The target is a HEAT repeat domain-containing protein from Weeksellaceae, possibly a single domain of it. Its binding site combines helices near the N-terminus with several neighboring loops.

Target sequence: MLWMRKDILKNYITSNFNKMNKIFSQETINSIKNRDTKDIIDNFLHATHDMPRSHAAILIGLRINNDYQKYSKLLLEEMAKKIHFQNVRLGIKSAWTVAISAIENLNPTDYFKIKNEFDKWDEEERKNLLEWLRHHPEHCKILKEGKV

Starting sequence of the 85-residue minibinder: MKKGIEKEIRKLFMEEADKVLDKAEKEELSPDELIEEFAKVLDEIFEKYKDLIDPEELRDLLRDFKRAVEDAVYQMAYYREGRRR

Predicted complex (target, then binder):
Amino acid sequence: MLWMRKDILKNYITSNFNKMNKIFSQETINSIKNRDTKDIIDNFLHATHDMPRSHAAILIGLRINNDYQKYSKLLLEEMAKKIHFQNVRLGIKSAWTVAISAIENLNPTDYFKIKNEFDKWDEEERKNLLEWLRHHPEHCKILKEGKV
Amino acid sequence: MKKGIEKEIRKLFMEEADKVLDKAEKEELSPDELIEEFAKVLDEIFEKYKDLIDPEELRDLLRDFKRAVEDAVYQMAYYREGRRR
């Protein structure tokens, strides 16, 4: 499949080296903001690789007020799904992004639901996320203003 | 991390990236296959440098490289004009 040209992709990679201090480039965020939420959920939420799963989780959170009951429930359900905990080389597990999206976007009256799901995680996984967030507060810039 | 070692790692990564991109174009690798080839490069760089600098600093740098590659691949393969299903 001829989906790429070397010179164009290399320029994107090089540009990302110089600009990326966030999980995703602004170009990627801008590209998905105008897409249908259902299509992103259907195609990316359970994709094989962690990055598209994380894109879907972030988009669901950003659009949570379009259908709060549906999307808050979805994020909480996704926190429990095994696919988001798959080991990834040098990556950020999509379970982390699902949890961060829930923390940033659910109403504070629902935070106990996030805690209930987080408390079910393996102890090592809970520790790893909290340690990562402690060392990388600037990497949460795609999330709303708020402490984790 | 020492600036000299980081500069060396960045140079090595870009040299290997060029070879991976040549292979991807010639062999018509899928986006996922290309990401796996880059993952192999990152593993090799980790093994080469893990005893020269703090492994957690090395992991942080290579995570940045991984994110830079994968963001570009997905943007080009799927988000600009790509699949929507």

The binder has three helices, and the third makes most of the starting contacts. All structures and binding outcomes described here are computational predictions, not measurements. Each candidate makes one substitution in the parent sequence, meaning the best binder design up to that point.

## Candidate 1: R84→Y

Binder R84, in the C-terminal tail, has no persistent contact with the target. The calculation is essentially indifferent to R84→Y. The tyrosine reaches target W3, but a contact from a probably mobile tail may be worth little. The parent sequence is unchanged.

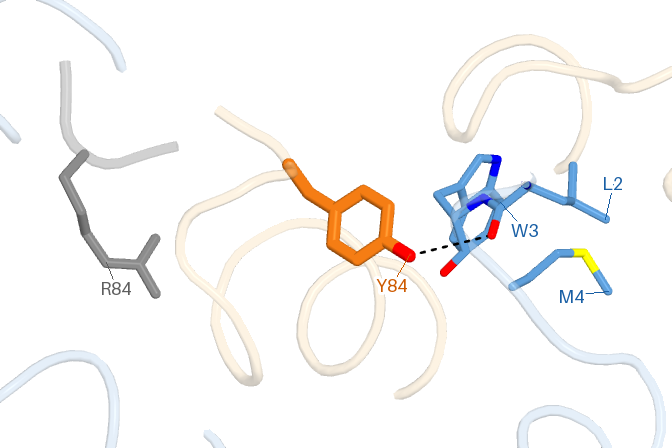
R84→Y near target L2, W3 and M4, with the old binder overlaid on the new pose, the old side chain gray, the new one orange and target residues blue. Here and below, any dashes link polar atoms that lie close in one sampled model; the discussion ignores those that don't recur across predictions.

## Candidate 2: D71→Y

On binder helix 3, D71 hydrogen-bonds to target N16, S25 and T28, including the S25 backbone, and touches M20. D71→Y is disfavored by the calculation. No reliable pose emerges; a bulky ring presumably cannot reproduce the polar network around the small carboxylate.

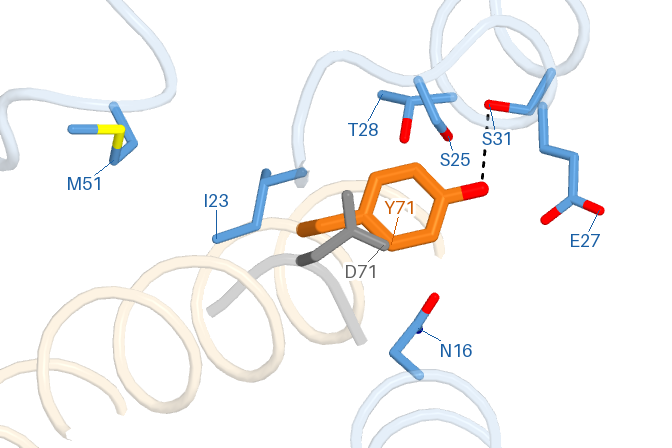
D71→Y with target N16, S25 and T28.

## Candidate 3: D71→Q

D71→Q places a neutral amide at the same binder position, where aspartate bonds to target N16, S25 and T28. The substitution is computed to be unfavorable, again without a dependable pose. Polarity alone appears insufficient: the network probably needs the short reach of aspartate, its charge, or both. D71 stays.

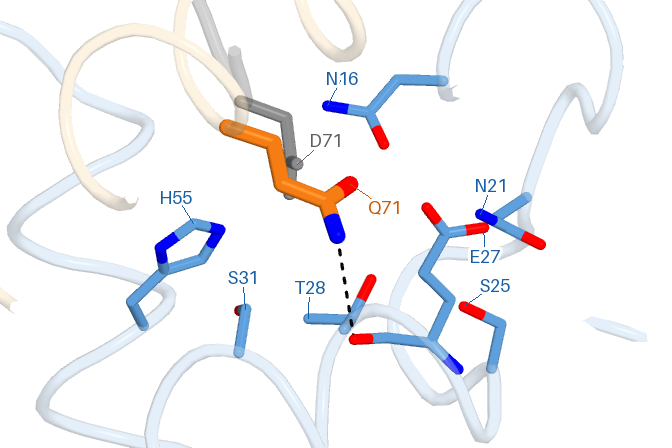
D71→Q with target N16, S25 and T28.

## Candidate 4: F65→M

Binder F65, on helix 3, rests against target F17. F65→M is strongly favored by the calculation and enters the parent sequence. Methionine keeps the F17 contact and adds target M20, suggesting that a flexible chain fits this hydrophobic patch better than a rigid ring. Binder R10 also engages F17 and its backbone, although binder K66 loses its salt bridge to target D50.

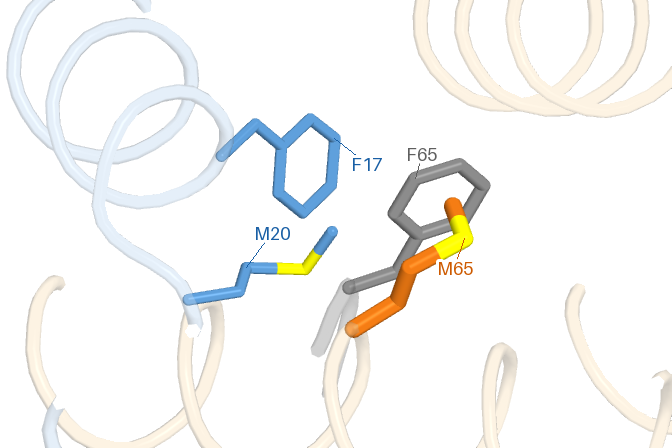
F65→M beside target F17 and M20.

## Candidate 5: Q75→Y

In the parent sequence, Q75 on helix 3 touches target E27 and hydrogen-bonds to T28 and S31. Q75→Y is computed to be favorable and is carried forward. Tyrosine gives up those hydrogen bonds and lies against target Y12 and E27, so its broad ring likely more than compensates for them. Nearby, binder Y74 gains contact with target H49.

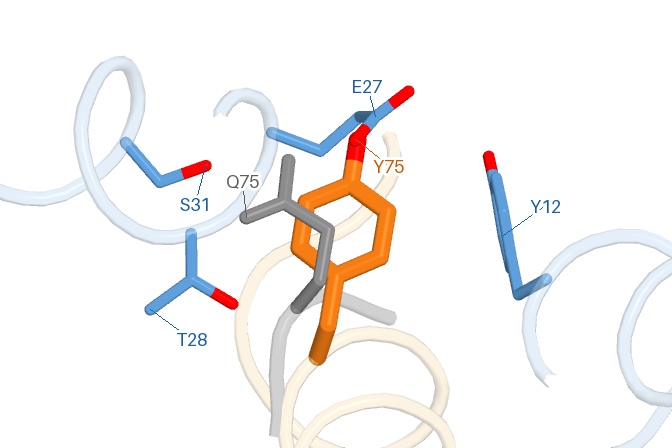
Q75→Y among target Y12, E27, T28 and S31.

## Candidate 6: K66→M

K66→M removes the charge from a binder helix 3 residue that touches target L90. The computed effect is about neutral, and lysine is retained. Methionine contacts target L90 and G91, while binder E70 gains a salt bridge to target R89. A slender chain may matter more here than a positive charge.

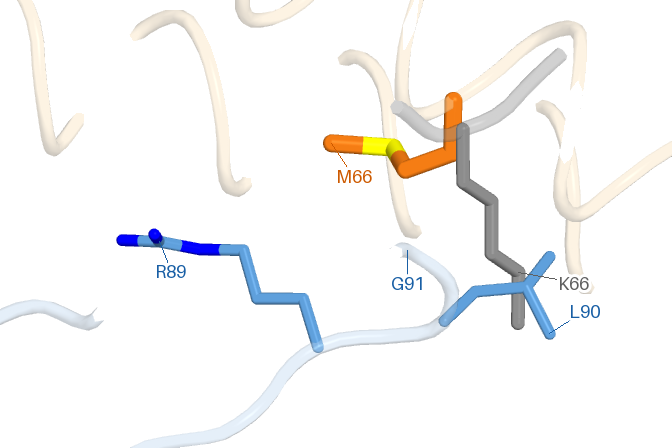
K66→M beside target R89, L90 and G91.

## Candidate 7: A24→G

The methyl group of A24, on binder helix 1, meets target M4. The calculation disfavors A24→G. Glycine only grazes target W3, and binder P31 and V73 lose their contacts with that tryptophan. Both the missing methyl group and the low helix propensity of glycine could contribute.

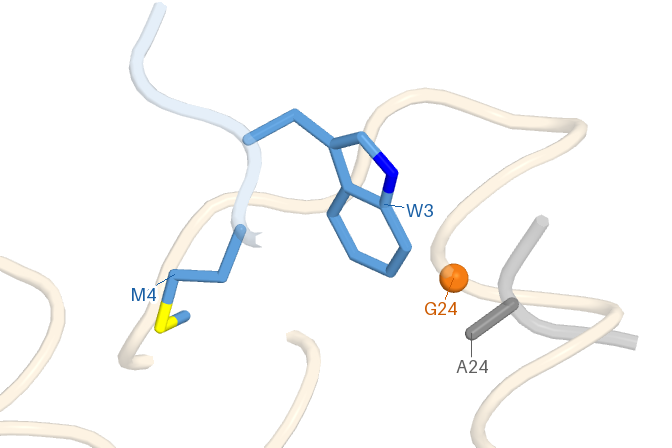
A24→G near target W3 and M4.

## Candidate 8: R67→M

Binder R67, on helix 3, lies along target I23 and hydrogen-bonds to the backbone of K22 and I23. R67→M is computed to be unfavorable. Methionine touches target I23 and I92 but cannot donate hydrogen bonds from its side chain, which probably costs the binder an anchor on this loop.

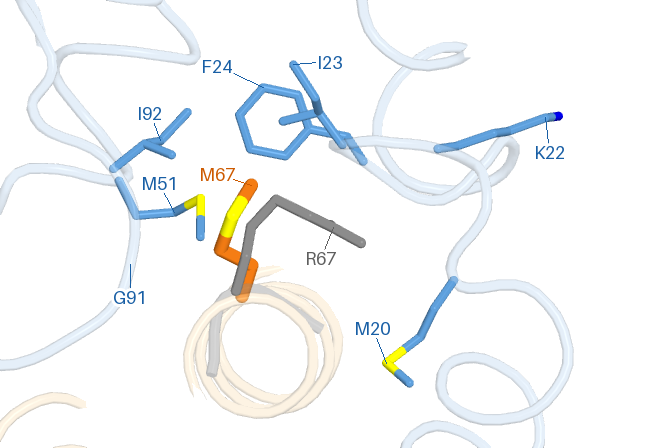
R67→M with target K22, I23 and I92.

## Candidate 9: V73→A

V73→A shortens a binder helix 3 side chain that contacts target W3 and L9. This candidate is disfavored by the calculation. Alanine still meets W3 but no longer reaches L9, likely leaving a hydrophobic space underfilled. Binder R10 also loses its hold on target F17.

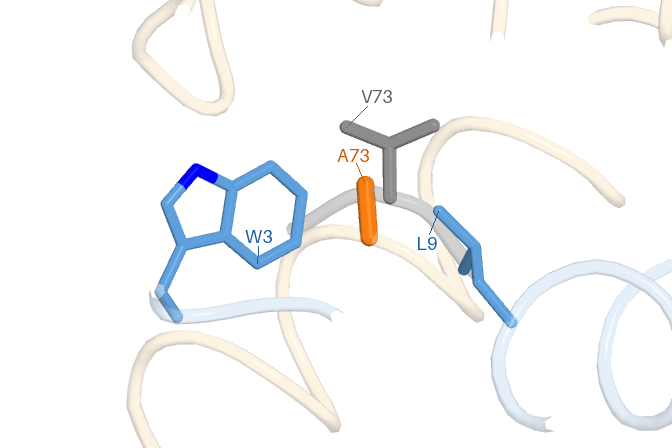
V73→A beside target W3 and L9.

## Candidate 10: L34→F

On binder helix 2, L34 sits against target W3. The computed effect of L34→F is unfavorable. Phenylalanine keeps W3 and adds target L9, yet binder M14 and F38 both lose contact with target I13. The larger ring may gain its contact by displacing its neighbors.

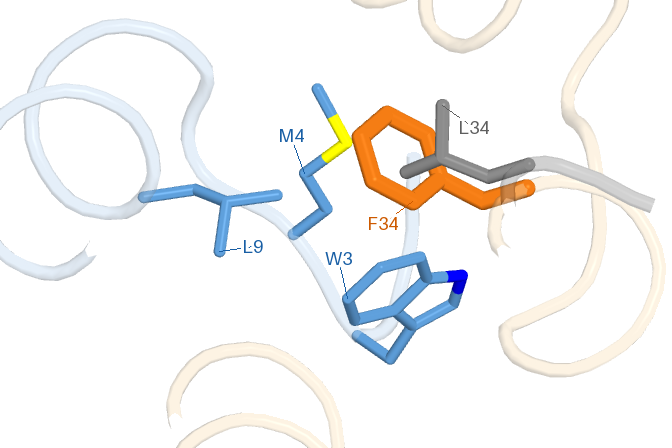
L34→F with target W3, M4 and L9.

## Candidate 11: L29→F

L29, in the loop between binder helices 1 and 2, only brushes target M1 and W3. L29→F is neither favored nor disfavored by the calculation and is not adopted. The new residue hydrogen-bonds to target W3 through its own backbone, an interaction that requires no aromatic ring.

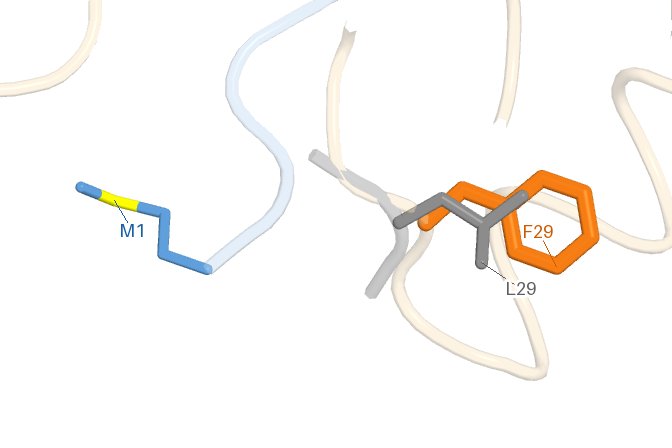
L29→F near target M1.

## Candidate 12: R67→A

R67→A truncates the binder arginine that bonds to the backbone of target K22 and I23. The calculation disfavors it. Alanine touches only target I92. Since neither a long nor a short nonpolar residue replaces arginine, the hydrogen bonds are the likely source of its value.

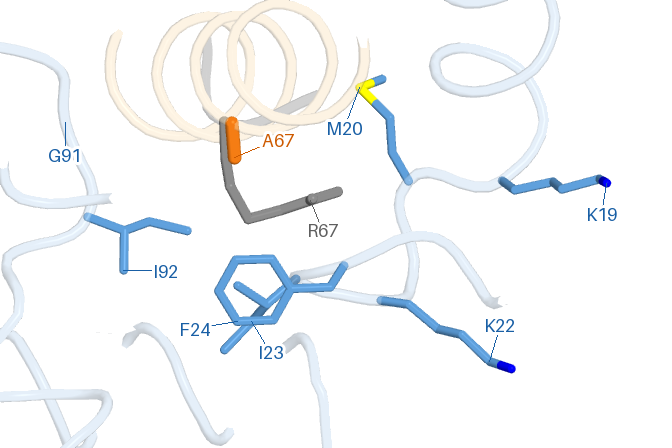
R67→A with target K22, I23 and I92.

## Candidate 13: E70→F

Binder E70, on helix 3, contacts target M51 and lies close to the like charge of target D50. E70→F is computed to be unfavorable. Phenylalanine removes the apparent repulsion and touches target M51, R89 and L90, so the local contacts do not explain the result.

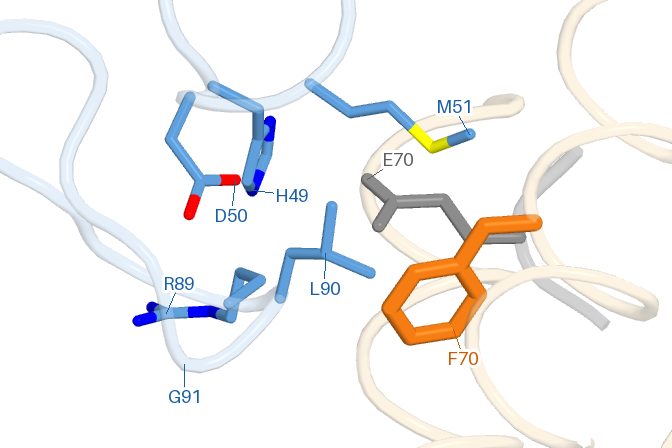
E70→F among target D50, M51, R89 and L90.

## Candidate 14: K66→Y

K66→Y introduces a ring where the binder lysine rests on target L90. The substitution is strongly disfavored by the calculation. Tyrosine contacts target R89 and L90, but binder R63 loses target I92, and binder R67 no longer lies against target I23. Because methionine is tolerated, rigid bulk is a likelier cause than lost charge.

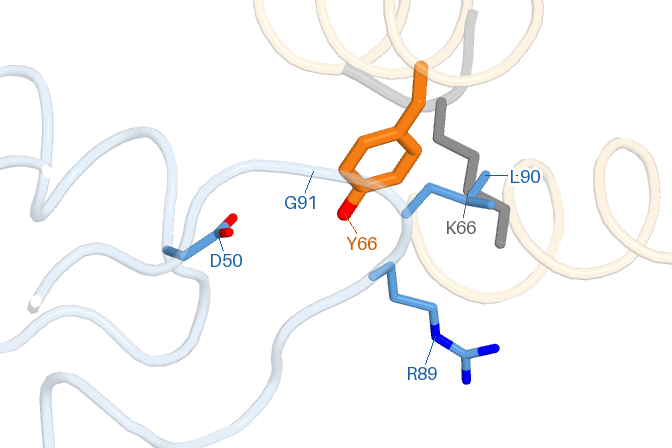
K66→Y beside target D50, R89, L90 and G91.

## Candidate 15: I35→A

I35, on binder helix 2, makes no lasting contact with the target. I35→A is favored by the calculation and joins the parent sequence. Alanine scarcely reaches target H49, but binder F46 and L62 now meet target L90, and binder V69 meets target I13. The benefit is probably indirect, with the smaller residue letting the helices settle against the target.

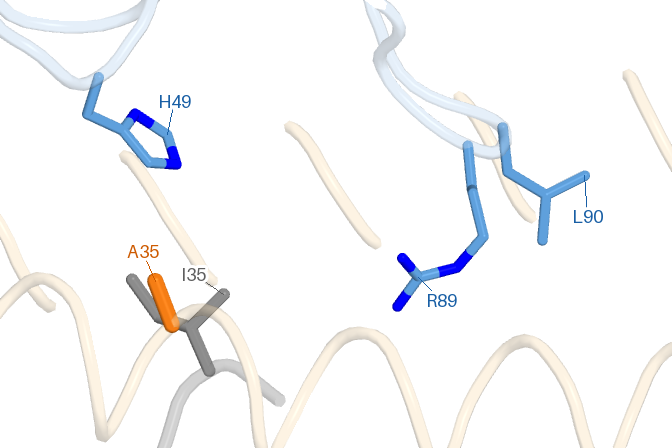
I35→A near target H49, R89 and L90.

## Candidate 16: Y78→A

Near the end of binder helix 3, Y78 leans on target F44. Y78→A is computed to be highly unfavorable. Alanine makes only glancing contact with target R35 and F44, and the distant hydrogen bond between binder D60 and target H136 disappears. The aromatic pairing may help position the whole helix.

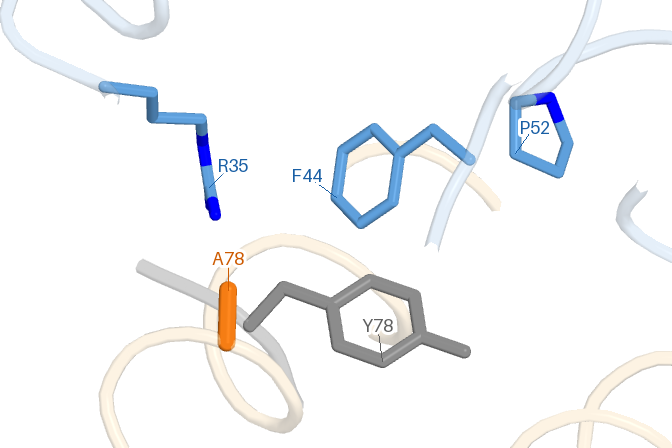
Y78→A with target R35, F44 and P52.

## Candidate 17: V73→R

V73→R puts a long, charged side chain where the binder valine now touches target L9. The calculation strongly disfavors this candidate and yields no trustworthy pose. Taken with the alanine result, this suggests a snug nonpolar space that suits a residue of about the size of valine.

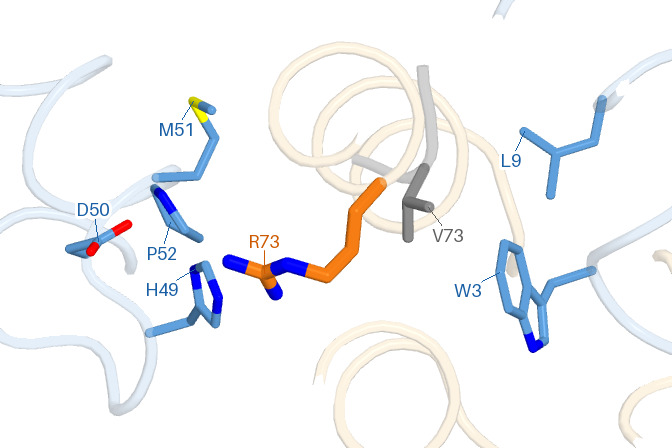
V73→R overlaid on the earlier design's pose, with target W3, L9, H49 and P52.

## Candidate 18: L21→R

Binder L21, on helix 1, nestles among target K6, L9 and K10. L21→R is computed to be unfavorable. Arginine keeps these neighbors but brings its positive charge close to K10. Leucine likely suits the site because it can cover the hydrocarbon portions of the lysines without repelling their charged ends.

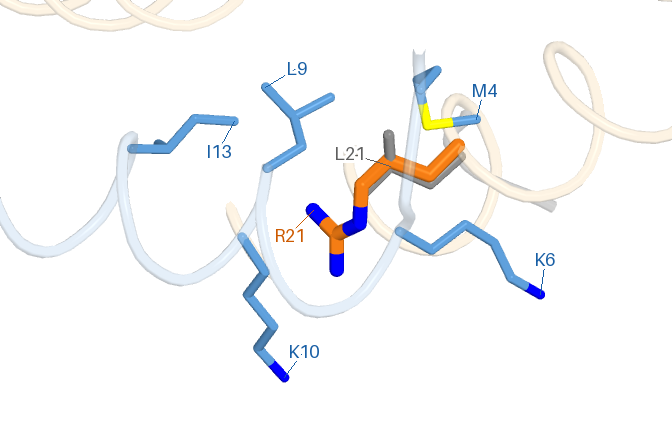
L21→R among target K6, L9 and K10.

## Candidate 19: Y74→Q

The ring of Y74, on binder helix 3, contacts target H49, M51 and P52. Y74→Q is heavily disfavored by the calculation. The pose is too uncertain to assign new contacts, but glutamine presumably lacks the broad, flat surface needed to cover this patch.

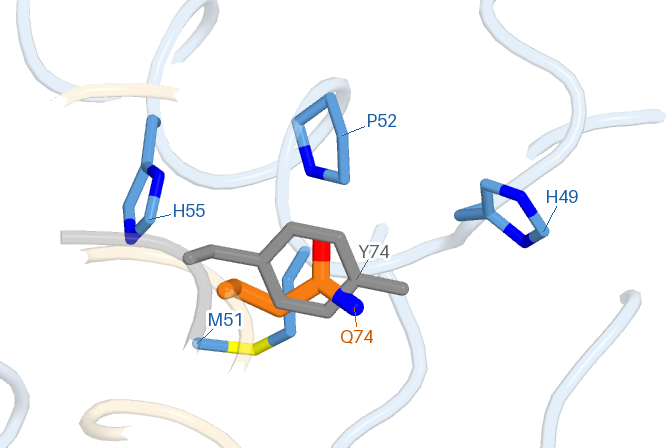
Y74→Q with target H49, M51, P52 and H55.

## The resulting design and the target's preferences

The best design is candidate 15, which carries I35→A/F65→M/Q75→Y. It is computed to be far more favorable than the starting design, and its interface is predicted with confidence.

Final sequence: MKKGIEKEIRKLFMEEADKVLDKAEKEELSPDELAEEFAKVLDEIFEKYKDLIDPEELRDLLRDMKRAVEDAVYYMAYYREGRRR

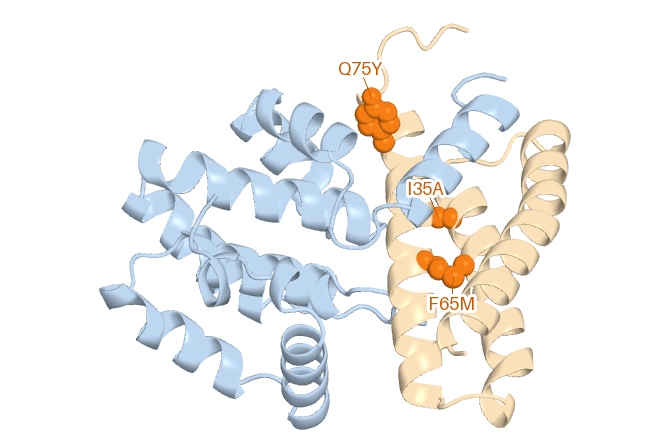
The final complex, with the target pale blue, the binder pale orange and the side chains of I35→A/F65→M/Q75→Y as orange spheres.

The predictions favor an interface carried by binder helix 3, with nonpolar side chains matched to the available space: flexible methionine at 65 against target F17 and M20, and compact valine at 73 against target L9. They also favor aromatic residues at binder position 74 against target H49, M51 and P52, at 75 against target Y12 and E27, and at 78 against target F44.

The preferred polar anchors are binder D71, bonded to target N16, S25 and T28, and binder R67, bonded to the target backbone around K22 and I23. Binder position 66 accepts a slender lysine or methionine, and glutamate is favored over phenylalanine at 70. On the supporting helices, the calculation prefers leucine at 21 and 34 and alanine at 24 and 35.

The predictions argue against positive charge at binder positions 21 and 73, rings at 34, 66 and 71, glycine at 24, and removal of the polar anchors or the rings at 74 and 78. Added contacts alone are a poor guide to predicted binding, because a larger side chain can gain them while its neighbors lose theirs.